# Mutations in a minibinder against the helical face of an anti-sigma factor antagonist

## The chemical problem

The target is an anti-sigma factor antagonist from Virgisporangium, possibly a single domain of the full protein. Proteins of this family bind anti-sigma factors and so help to free the sigma factors they hold.

The site is mostly helical and chemically mixed. Leu60, Val62, Val64, Val89, Ile92, Leu95 and Val98 offer greasy surface, which favors nonpolar side chains. Among them sit polar and charged groups: Ser57, Thr58 and Thr93, the acidic Asp56, and the basic Arg31 and Lys88. A binder has to cover the greasy patches without burying a charge beside a like one or leaving polar groups unsatisfied.

The starting minibinder has 74 residues, and its helices 1 and 2 make nearly all the contacts. From helix 1, Leu5, Arg9, Met12, Ala13 and Ala16 face the target. From helix 2, Phe33 sits among Ser57, Leu60, Val89 and Thr93, Tyr36 lies against Ile92, Asp30 meets Ser57, and Asp41 pairs with Lys88.

All structures and outcomes here are computed by a prediction model; no assay has measured any of them.

Target sequence: MTLSVSTRTADGCTVVTVAGDVDISTSPELRSVLAEVTGAGARAVVVDLTDVPFLDSTALGVLVGAYTALRTYGGRFALVNDHEGVLKVLRITALHDVLGVHPTLDKAIAAVTL

Starting binder sequence: FAEKLRRLRELMAEFAGDPFASRDDAREGDRVFHRYVRAADDEDVDDEELERILDEAIEVFERFLERARRAAAQ

Predicted starting complex, target first:
């Protein structure tokens, strides 16, 4: 499965939707999209990983980097995923609360638009 | 321990964003990261062993970043 990354605006929030495998070879595409979003100064960003059952260390690094970039200008970040394997990794690395992980897109959007 | 975990996460983010980071190092970093994840999930791994594994992961990613910085300087 190849990586697909798309961006849209929903309720004043930039939603970055990811489908496929995020790994060493595909992470640069995700990084580039997130860099464009943060470079444009988006104030509320949701990364929707609903259809991503696995994150490698590079993908996680990209997400942390985007969160950090948003934080420098007060932007808000949230992440959507409900796969137990991904959630376990995020809890073990103490990123579940940091990255604002929610089980559904609607909850993630609500978190970043308050 | 929390400070070391935060350090690892920062190193991973810096490495993932470095255009001179190598694919071979990225593969090794992923193996090292998942070794930590498995150890943290393993009931038989005590806190001292887990901290040692975390220290090793930090050292590995520090080496990768130094390599990437040297490559950028060339």
């Amino acid at each position: 499965m190849t990586l697909s990354v798309s961006t849209r605006t929903a309720d004043g929030c930039t939603v970055v939707t990811v489908a496929g495998d995020v790994d060493i070879s595909t992470s640069p595409e995700l990084r580039s999209v997130l860099a464009e979003v943060t470079g444009a100064g988006a104030r509320a960003v949701v990364v929707d990983l609903t259809d991503v059952p696995f994150l490698d260390s590079t993908a996680l690094g990209v997400l942390v980097g985007a969160y950090t970039a948003l934080r420098t200008y007060g932007g808000r970040f949230a992440l959507v995923n409900d796969h137990e394997g991904v959630l376990k990794v995020l809890r073990i690395t103490a990123l579940h609360d940091v990255l604002g992980v929610h089980p559904t897109l609607d909850k993630a959007i609500a978190a970043v638009t308050l | 321990f929390a400070e070391k975990l935060r350090r690892l996460r920062e190193l991973m983010a810096e490495f993932a964003g470095d255009p001179f980071a190598s694919r071979d190092d990225a593969r090794e970093g992923d193996r090292v990261f998942h070794r930590y994840v498995r150890a943290a999930d393993d009931e038989d791994v005590d806190d001292e062993e887990l901290e040692r594994i975390l220290d090793e992961a930090i050292e590995v990613f520090e080496r990768f970043l130094e390599r990437a910085r040297r490559a950028a300087a060339q």

Each candidate below is compared with the baseline, the best design so far, which at first is the starting binder.

## 1. Leu5Tyr with Asp41Arg

It is Leu5Tyr together with Asp41Arg whose consequences are reported here: predicted binding worsens by a large margin, and the baseline stays. In the baseline, Leu5 in helix 1 rests on target Thr93, while Asp41 in helix 2 forms a salt bridge with target Lys88. Neither new side chain is placed confidently, so no new contacts can be read. Arginine would bring a positive charge towards Lys88, which probably contributes, but the two mutations are not separated.

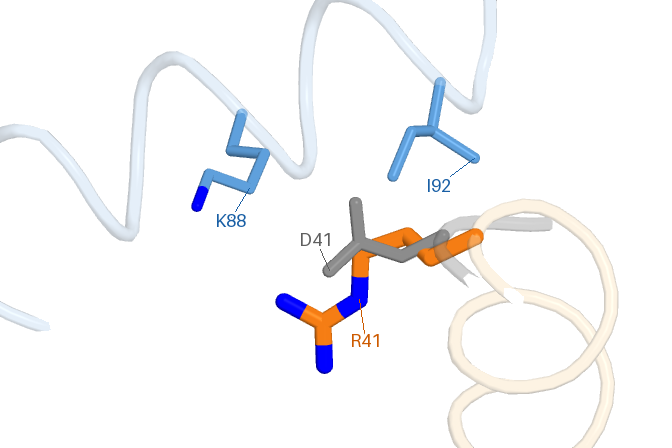
Close-up of Asp41Arg near target Lys88 and Ile92, with the old side chain gray, the new one orange and the target's residues blue. These views use one predicted model apiece and draw its polar contacts as dashes; the text follows the consensus of the predictions, so the two can differ.

## 2. His34Gln

Benchmarked against the baseline, the His34Gln variant is predicted to rank higher for binding, and it becomes the new baseline. His34, in helix 2, packs against target Phe54. Gln34 makes only faint contact with Phe54, Leu55 and Asp56. Glutamine is polar, uncharged and flexible, which may suit this mixed edge, but contacts this thin do not really explain the gain.

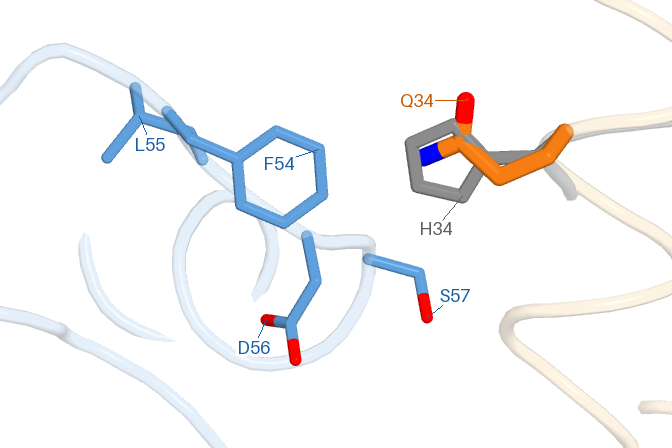
Close-up of His34Gln, with target Phe54, Leu55, Asp56 and Ser57 drawn.

## 3. Tyr36Lys

It is through Tyr36Lys that the binder is modified, and its predicted affinity for the target falls sharply; the baseline stays. Tyr36, in helix 2, lays an aromatic ring against target Ile92. Lys36 keeps no lasting contact with the target. The likely reason is that a charged chain is a poor partner for a greasy isoleucine.

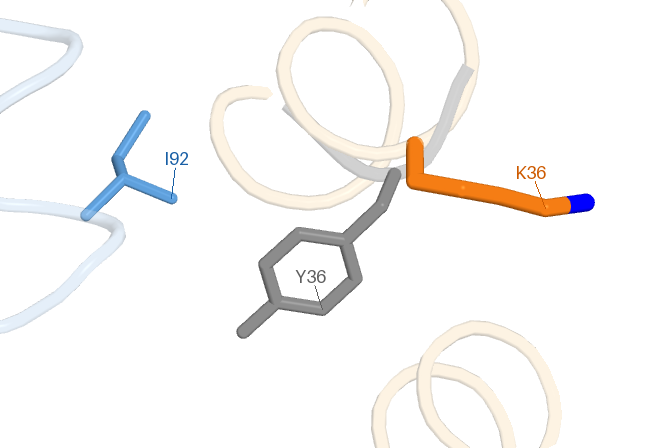
Close-up of Tyr36Lys, with target Ile92 drawn.

## 4. Arg23Pro

For Arg23Pro, the predicted call is that it does nothing measurable to binding in either direction. With no gain, the baseline stays. Arg23, in helix 2, packs against target Ser25, in a loop. Pro23 loses that contact and only grazes neighboring Ile24. The even result suggests that the Ser25 contact contributes little.

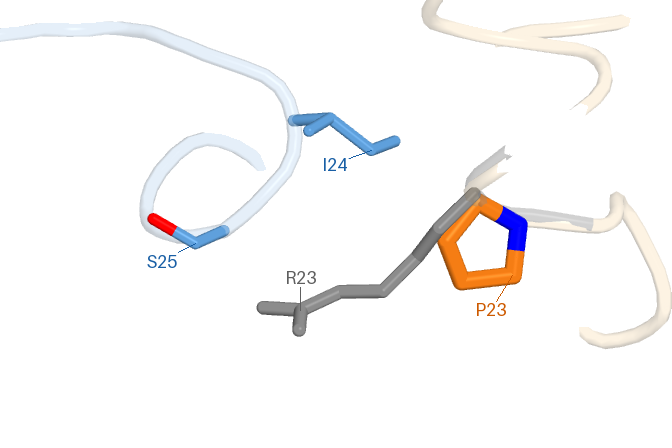
Close-up of Arg23Pro, with target Ile24 and Ser25 drawn.

## 5. Asp30Glu

It is Asp30Glu whose consequences are examined here: predicted binding holds, and the baseline stays. Asp30, in helix 2, hydrogen-bonds through its side chain to Ser57 of the target, including the Ser57 backbone. It also lies against Asp56, a residue of the same charge. Glu30 reproduces every one of these contacts, the awkward closeness to Asp56 included. Both residues carry the same acidic group, which probably explains why the extra length makes little difference.

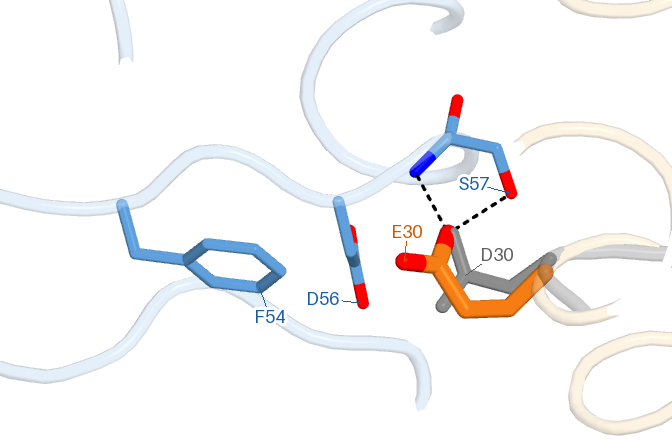
Close-up of Asp30Glu, with target Phe54, Asp56 and Ser57 drawn.

## 6. Phe33Tyr

Benchmarked against the baseline, the Phe33Tyr variant is predicted to rank lower for binding, so the baseline stays. Phe33, in helix 2, packs on target Ser57, Leu60, Val89 and Thr93. Tyr33 keeps three of these partners but loses Val89, and nearby Asp30 of the binder no longer packs on target Asp56. Tyrosine differs from phenylalanine by one polar hydroxyl, which is probably unwelcome in a largely greasy setting.

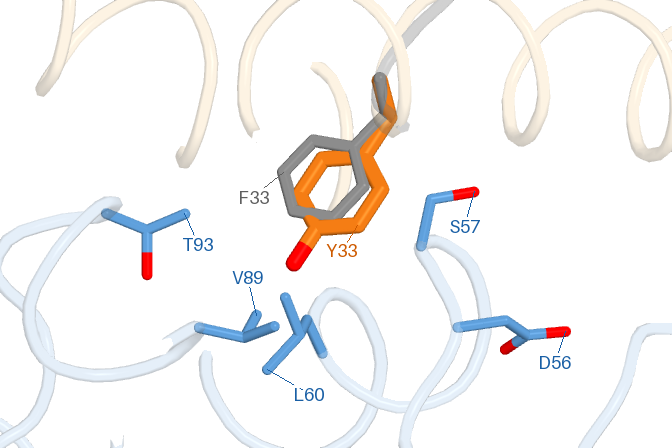
Close-up of Phe33Tyr, with target Asp56, Ser57, Leu60, Val89 and Thr93 drawn.

## 7. Phe33Trp

It is through Phe33Trp that the binder is modified, and its predicted affinity falls; the baseline stays. Trp33 keeps all four of phenylalanine's partners, Ser57, Leu60, Val89 and Thr93, and adds target Asp56. At the same time, Asp30 of the binder stops packing on Asp56. The count of partners therefore does not explain the loss. The larger side chain may simply fit less well here than phenylalanine.

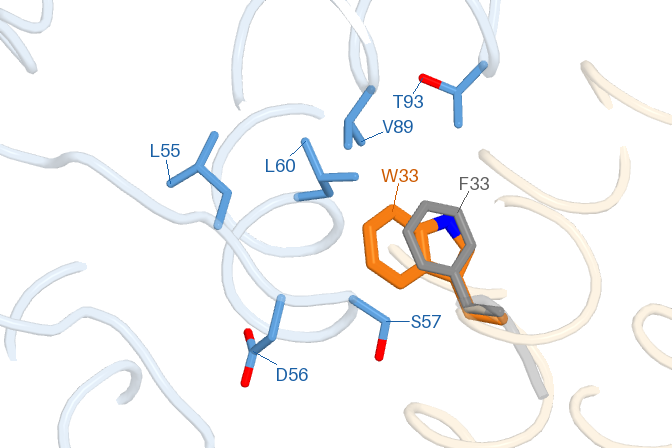
Close-up of Phe33Trp, with target Leu55, Asp56, Ser57, Leu60, Val89 and Thr93 drawn.

## 8. Phe33Tyr with Ala40Met

For Phe33Tyr combined with Ala40Met, the predicted call is a large reduction in binding, and the baseline stays. Besides the Phe33 contacts already described, the baseline has Ala40, also in helix 2, packing on target Ile92. Neither replacement is positioned with confidence, so the contacts give no explanation. Phe33Tyr alone is also predicted to be worse, though by less. Adding the bulkier methionine may therefore do further harm.

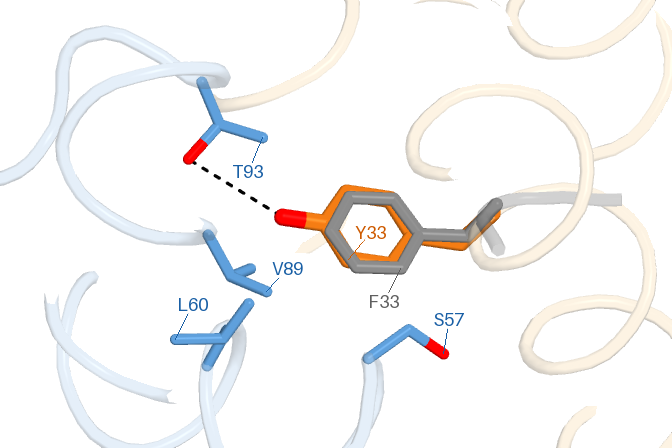
Close-up of Phe33Tyr from this pair, with target Ser57, Leu60, Val89 and Thr93 drawn.

## 9. Phe1Met

It is Phe1Met whose consequences are reported here: predicted binding improves, and this variant becomes the new baseline. Residue 1 lies in a loop at the start of the binder. Neither Phe1 nor Met1 holds a steady contact with the target. The interface therefore offers no reason for the gain.

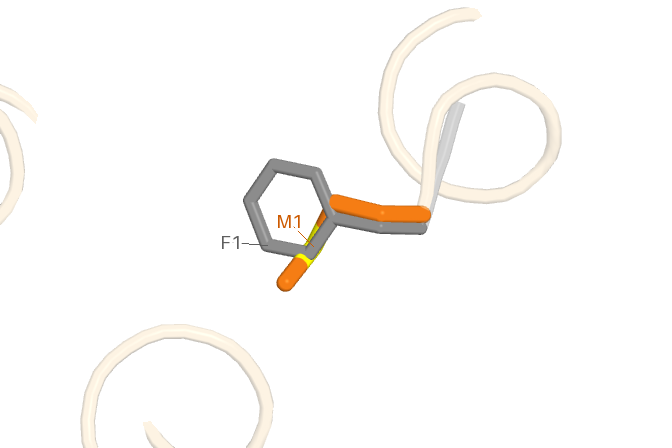
Close-up of Phe1Met, with no target residue near enough to be drawn.

## 10. Ala26Leu with Leu50Ala

Benchmarked against the baseline, the variant with Ala26Leu and Leu50Ala is predicted to rank higher for binding, and it becomes the new baseline. Residue 26, in helix 2, packs on target Ile24 both before and after, now with a larger greasy side chain. Residue 50, in helix 3, has no steady target contact in either form. Elsewhere, Ala16 gains packing on target Thr58 and Arg27 on Ile24, while Met12 loses Leu60. More nonpolar surface beside Ile24 is a plausible benefit, but the pair is not separated, so neither mutation can claim the gain.

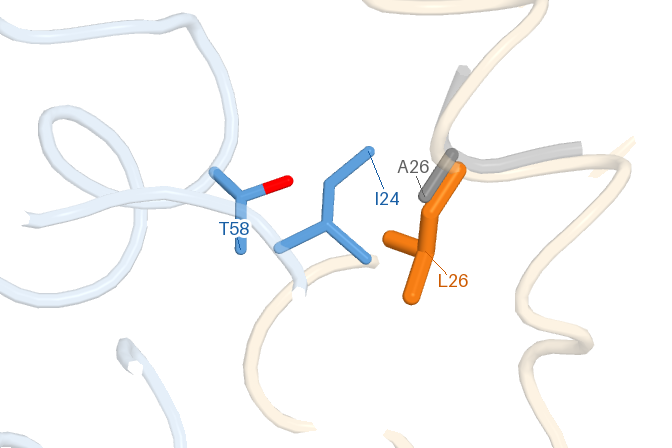
Close-up of Ala26Leu, with target Ile24 and Thr58 drawn.

## 11. Phe33Ser

It is through Phe33Ser that the binder is modified, and its predicted affinity drops by a large margin; the baseline stays. Phenylalanine's packing on Ser57, Leu60, Val89 and Thr93 shrinks to a faint touch on Ser57. Met12 regains target Leu60 and Val37 gains Ile92. Asp30 gains a hydrogen bond from its own backbone to Ser57, but loses one from its side chain and its packing there. Serine is small and polar, so it probably cannot replace the lost greasy surface.

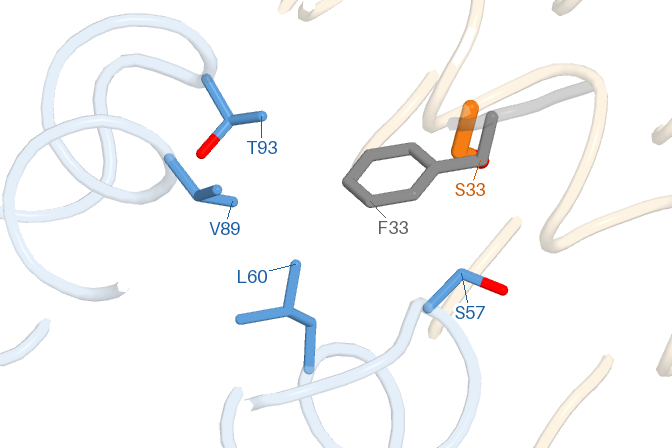
Close-up of Phe33Ser, with target Ser57, Leu60, Val89 and Thr93 drawn.

## 12. Arg9Trp with Asp41Trp

For Arg9Trp combined with Asp41Trp, the predicted call is reduced binding, and the baseline stays. Arg9, in helix 1, hydrogen-bonds through its side chain to the backbone of target Thr93 and Ala94 and packs on Leu95. Trp9 gives up those hydrogen bonds for packing on Val64, Leu95 and Val98. Trp41 covers Lys88 and Ile92 but loses Asp41's salt bridge with Lys88, and Met12 gains Leu60. The added packing seems not to repay the lost polar contacts, though the two positions cannot be judged separately.

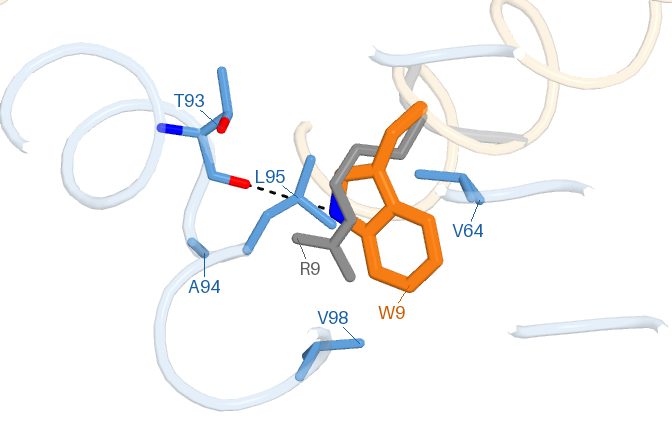
Close-up of Arg9Trp, with target Val64, Thr93, Ala94, Leu95 and Val98 drawn.

## 13. Phe61Asn

It is Phe61Asn whose consequences are reported here: predicted binding worsens, and the baseline stays. Phe61, in helix 3, only brushes target Ser57, and Asn61 does not hold even that contact. The change swaps a large greasy ring for a smaller polar group. So slight a contact hardly accounts for the loss by itself.

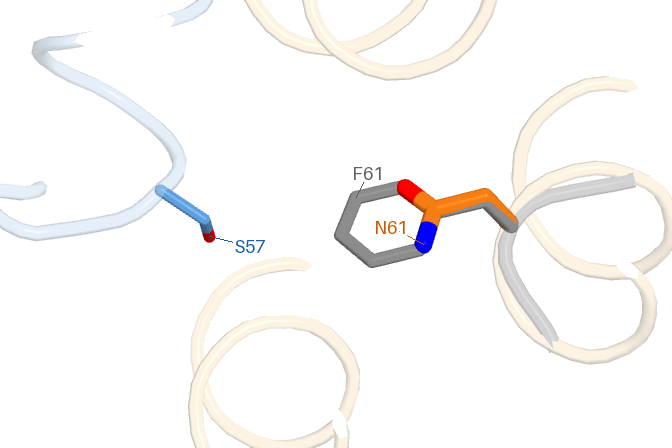
Close-up of Phe61Asn, with target Ser57 drawn.

## 14. Gly29Asp

Benchmarked against the baseline, the Gly29Asp variant is predicted to rank lower for binding, so the baseline stays. Residue 29, in helix 2, touches target Ser57 only faintly, as glycine or as aspartate. Met12 gains packing on Leu60, yet the prediction still falls. One possible reason is the extra negative charge in a region that already holds the target's Asp56.

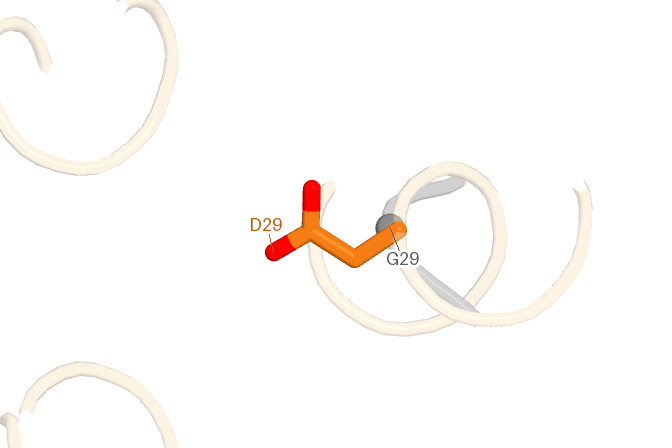
Close-up of Gly29Asp, with no target residue near enough to be drawn.

## 15. Arg9Met with Met12Ile

It is through Arg9Met and Met12Ile that the binder is modified, and its predicted affinity holds about steady; the baseline stays. Met9 loses arginine's hydrogen bonds to the backbone of Thr93 and Ala94, but packs on Thr93 as well as Leu95. Ile12 packs on target Ser57, just as Met12 does. Elsewhere, Asp41 gains packing on Ile92 while Tyr36 loses it. Methionine's nonpolar packing may offset the lost hydrogen bonds, although the pair shows only the combined effect.

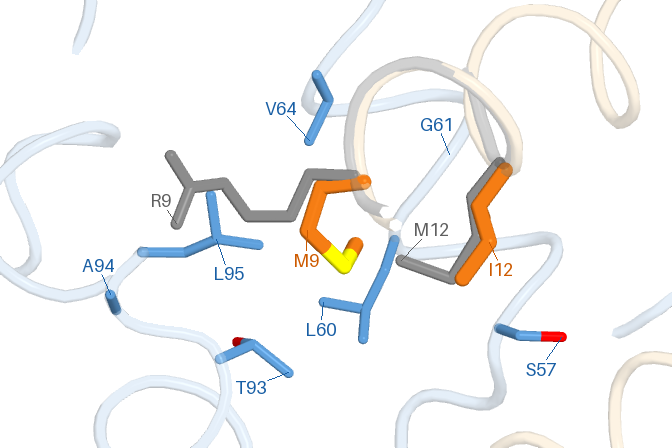
Close-up of Arg9Met and Met12Ile, with target Ser57, Leu60, Gly61, Val64, Thr93, Ala94 and Leu95 drawn.

## 16. Tyr36Leu

For Tyr36Leu, the predicted call is reduced binding, and the baseline stays. Tyr36 packs on target Ile92, whereas Leu36 makes no steady contact, even though leucine is itself greasy. Met12 gains Leu60 without rescuing the prediction. The smaller side chain, lacking an aromatic ring, is probably a poorer match for this spot.

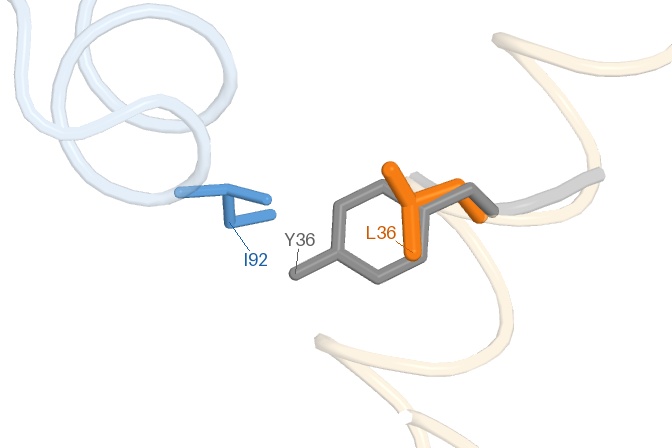
Close-up of Tyr36Leu, with target Ile92 drawn.

## The final design

The best design is the baseline set by candidate 10. It carries Phe1Met, Ala26Leu, His34Gln and Leu50Ala, and is predicted to bind far better than the starting binder.

Final binder sequence: MAEKLRRLRELMAEFAGDPFASRDDLREGDRVFQRYVRAADDEDVDDEEAERILDEAIEVFERFLERARRAAAQ

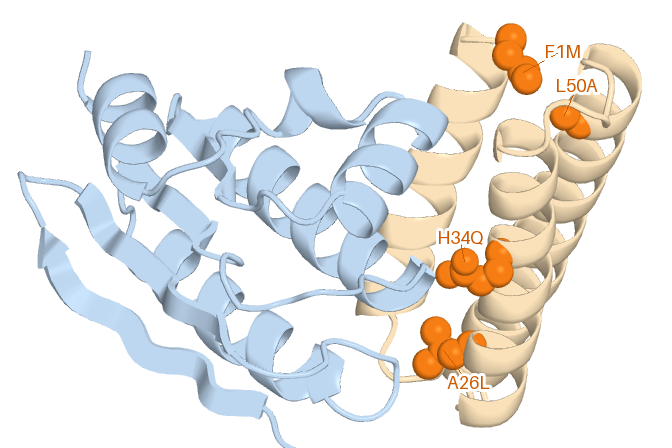
The whole final complex, with the target pale blue, the binder pale orange and the side chains that differ from the start shown as orange spheres.

## What this target wants from a binder

The predictions favor a binder whose helix 2 carries a phenylalanine at position 33, against Ser57, Leu60, Val89 and Thr93. Tyrosine, tryptophan and serine all fare worse there, serine by the most. Position 36 favors tyrosine beside Ile92, with leucine worse and lysine much worse. That contact is not indispensable, however, since candidate 15 loses it and still holds level.

Position 30 favors an acidic side chain that can hydrogen-bond to Ser57, and aspartate and glutamate serve equally. An acid at position 41 suits Lys88. Both replacements tried there fare worse, but each came with a second mutation, so the lesson is tentative. Position 9 appears to accept either arginine, bonding to the backbone of Thr93 and Ala94, or methionine, packing on Thr93 and Leu95. Tryptophan is doubtful there, again only from a pair.

At the edge, a greasy residue at position 26 fits Ile24, though its benefit is not isolated, and glutamine is favored over histidine at 34. Position 23 is tolerant. The predictions advise against a polar replacement for Phe61 or an added negative charge at position 29. Gains at positions without target contact, such as residue 1, are a reminder that the visible interface does not explain everything.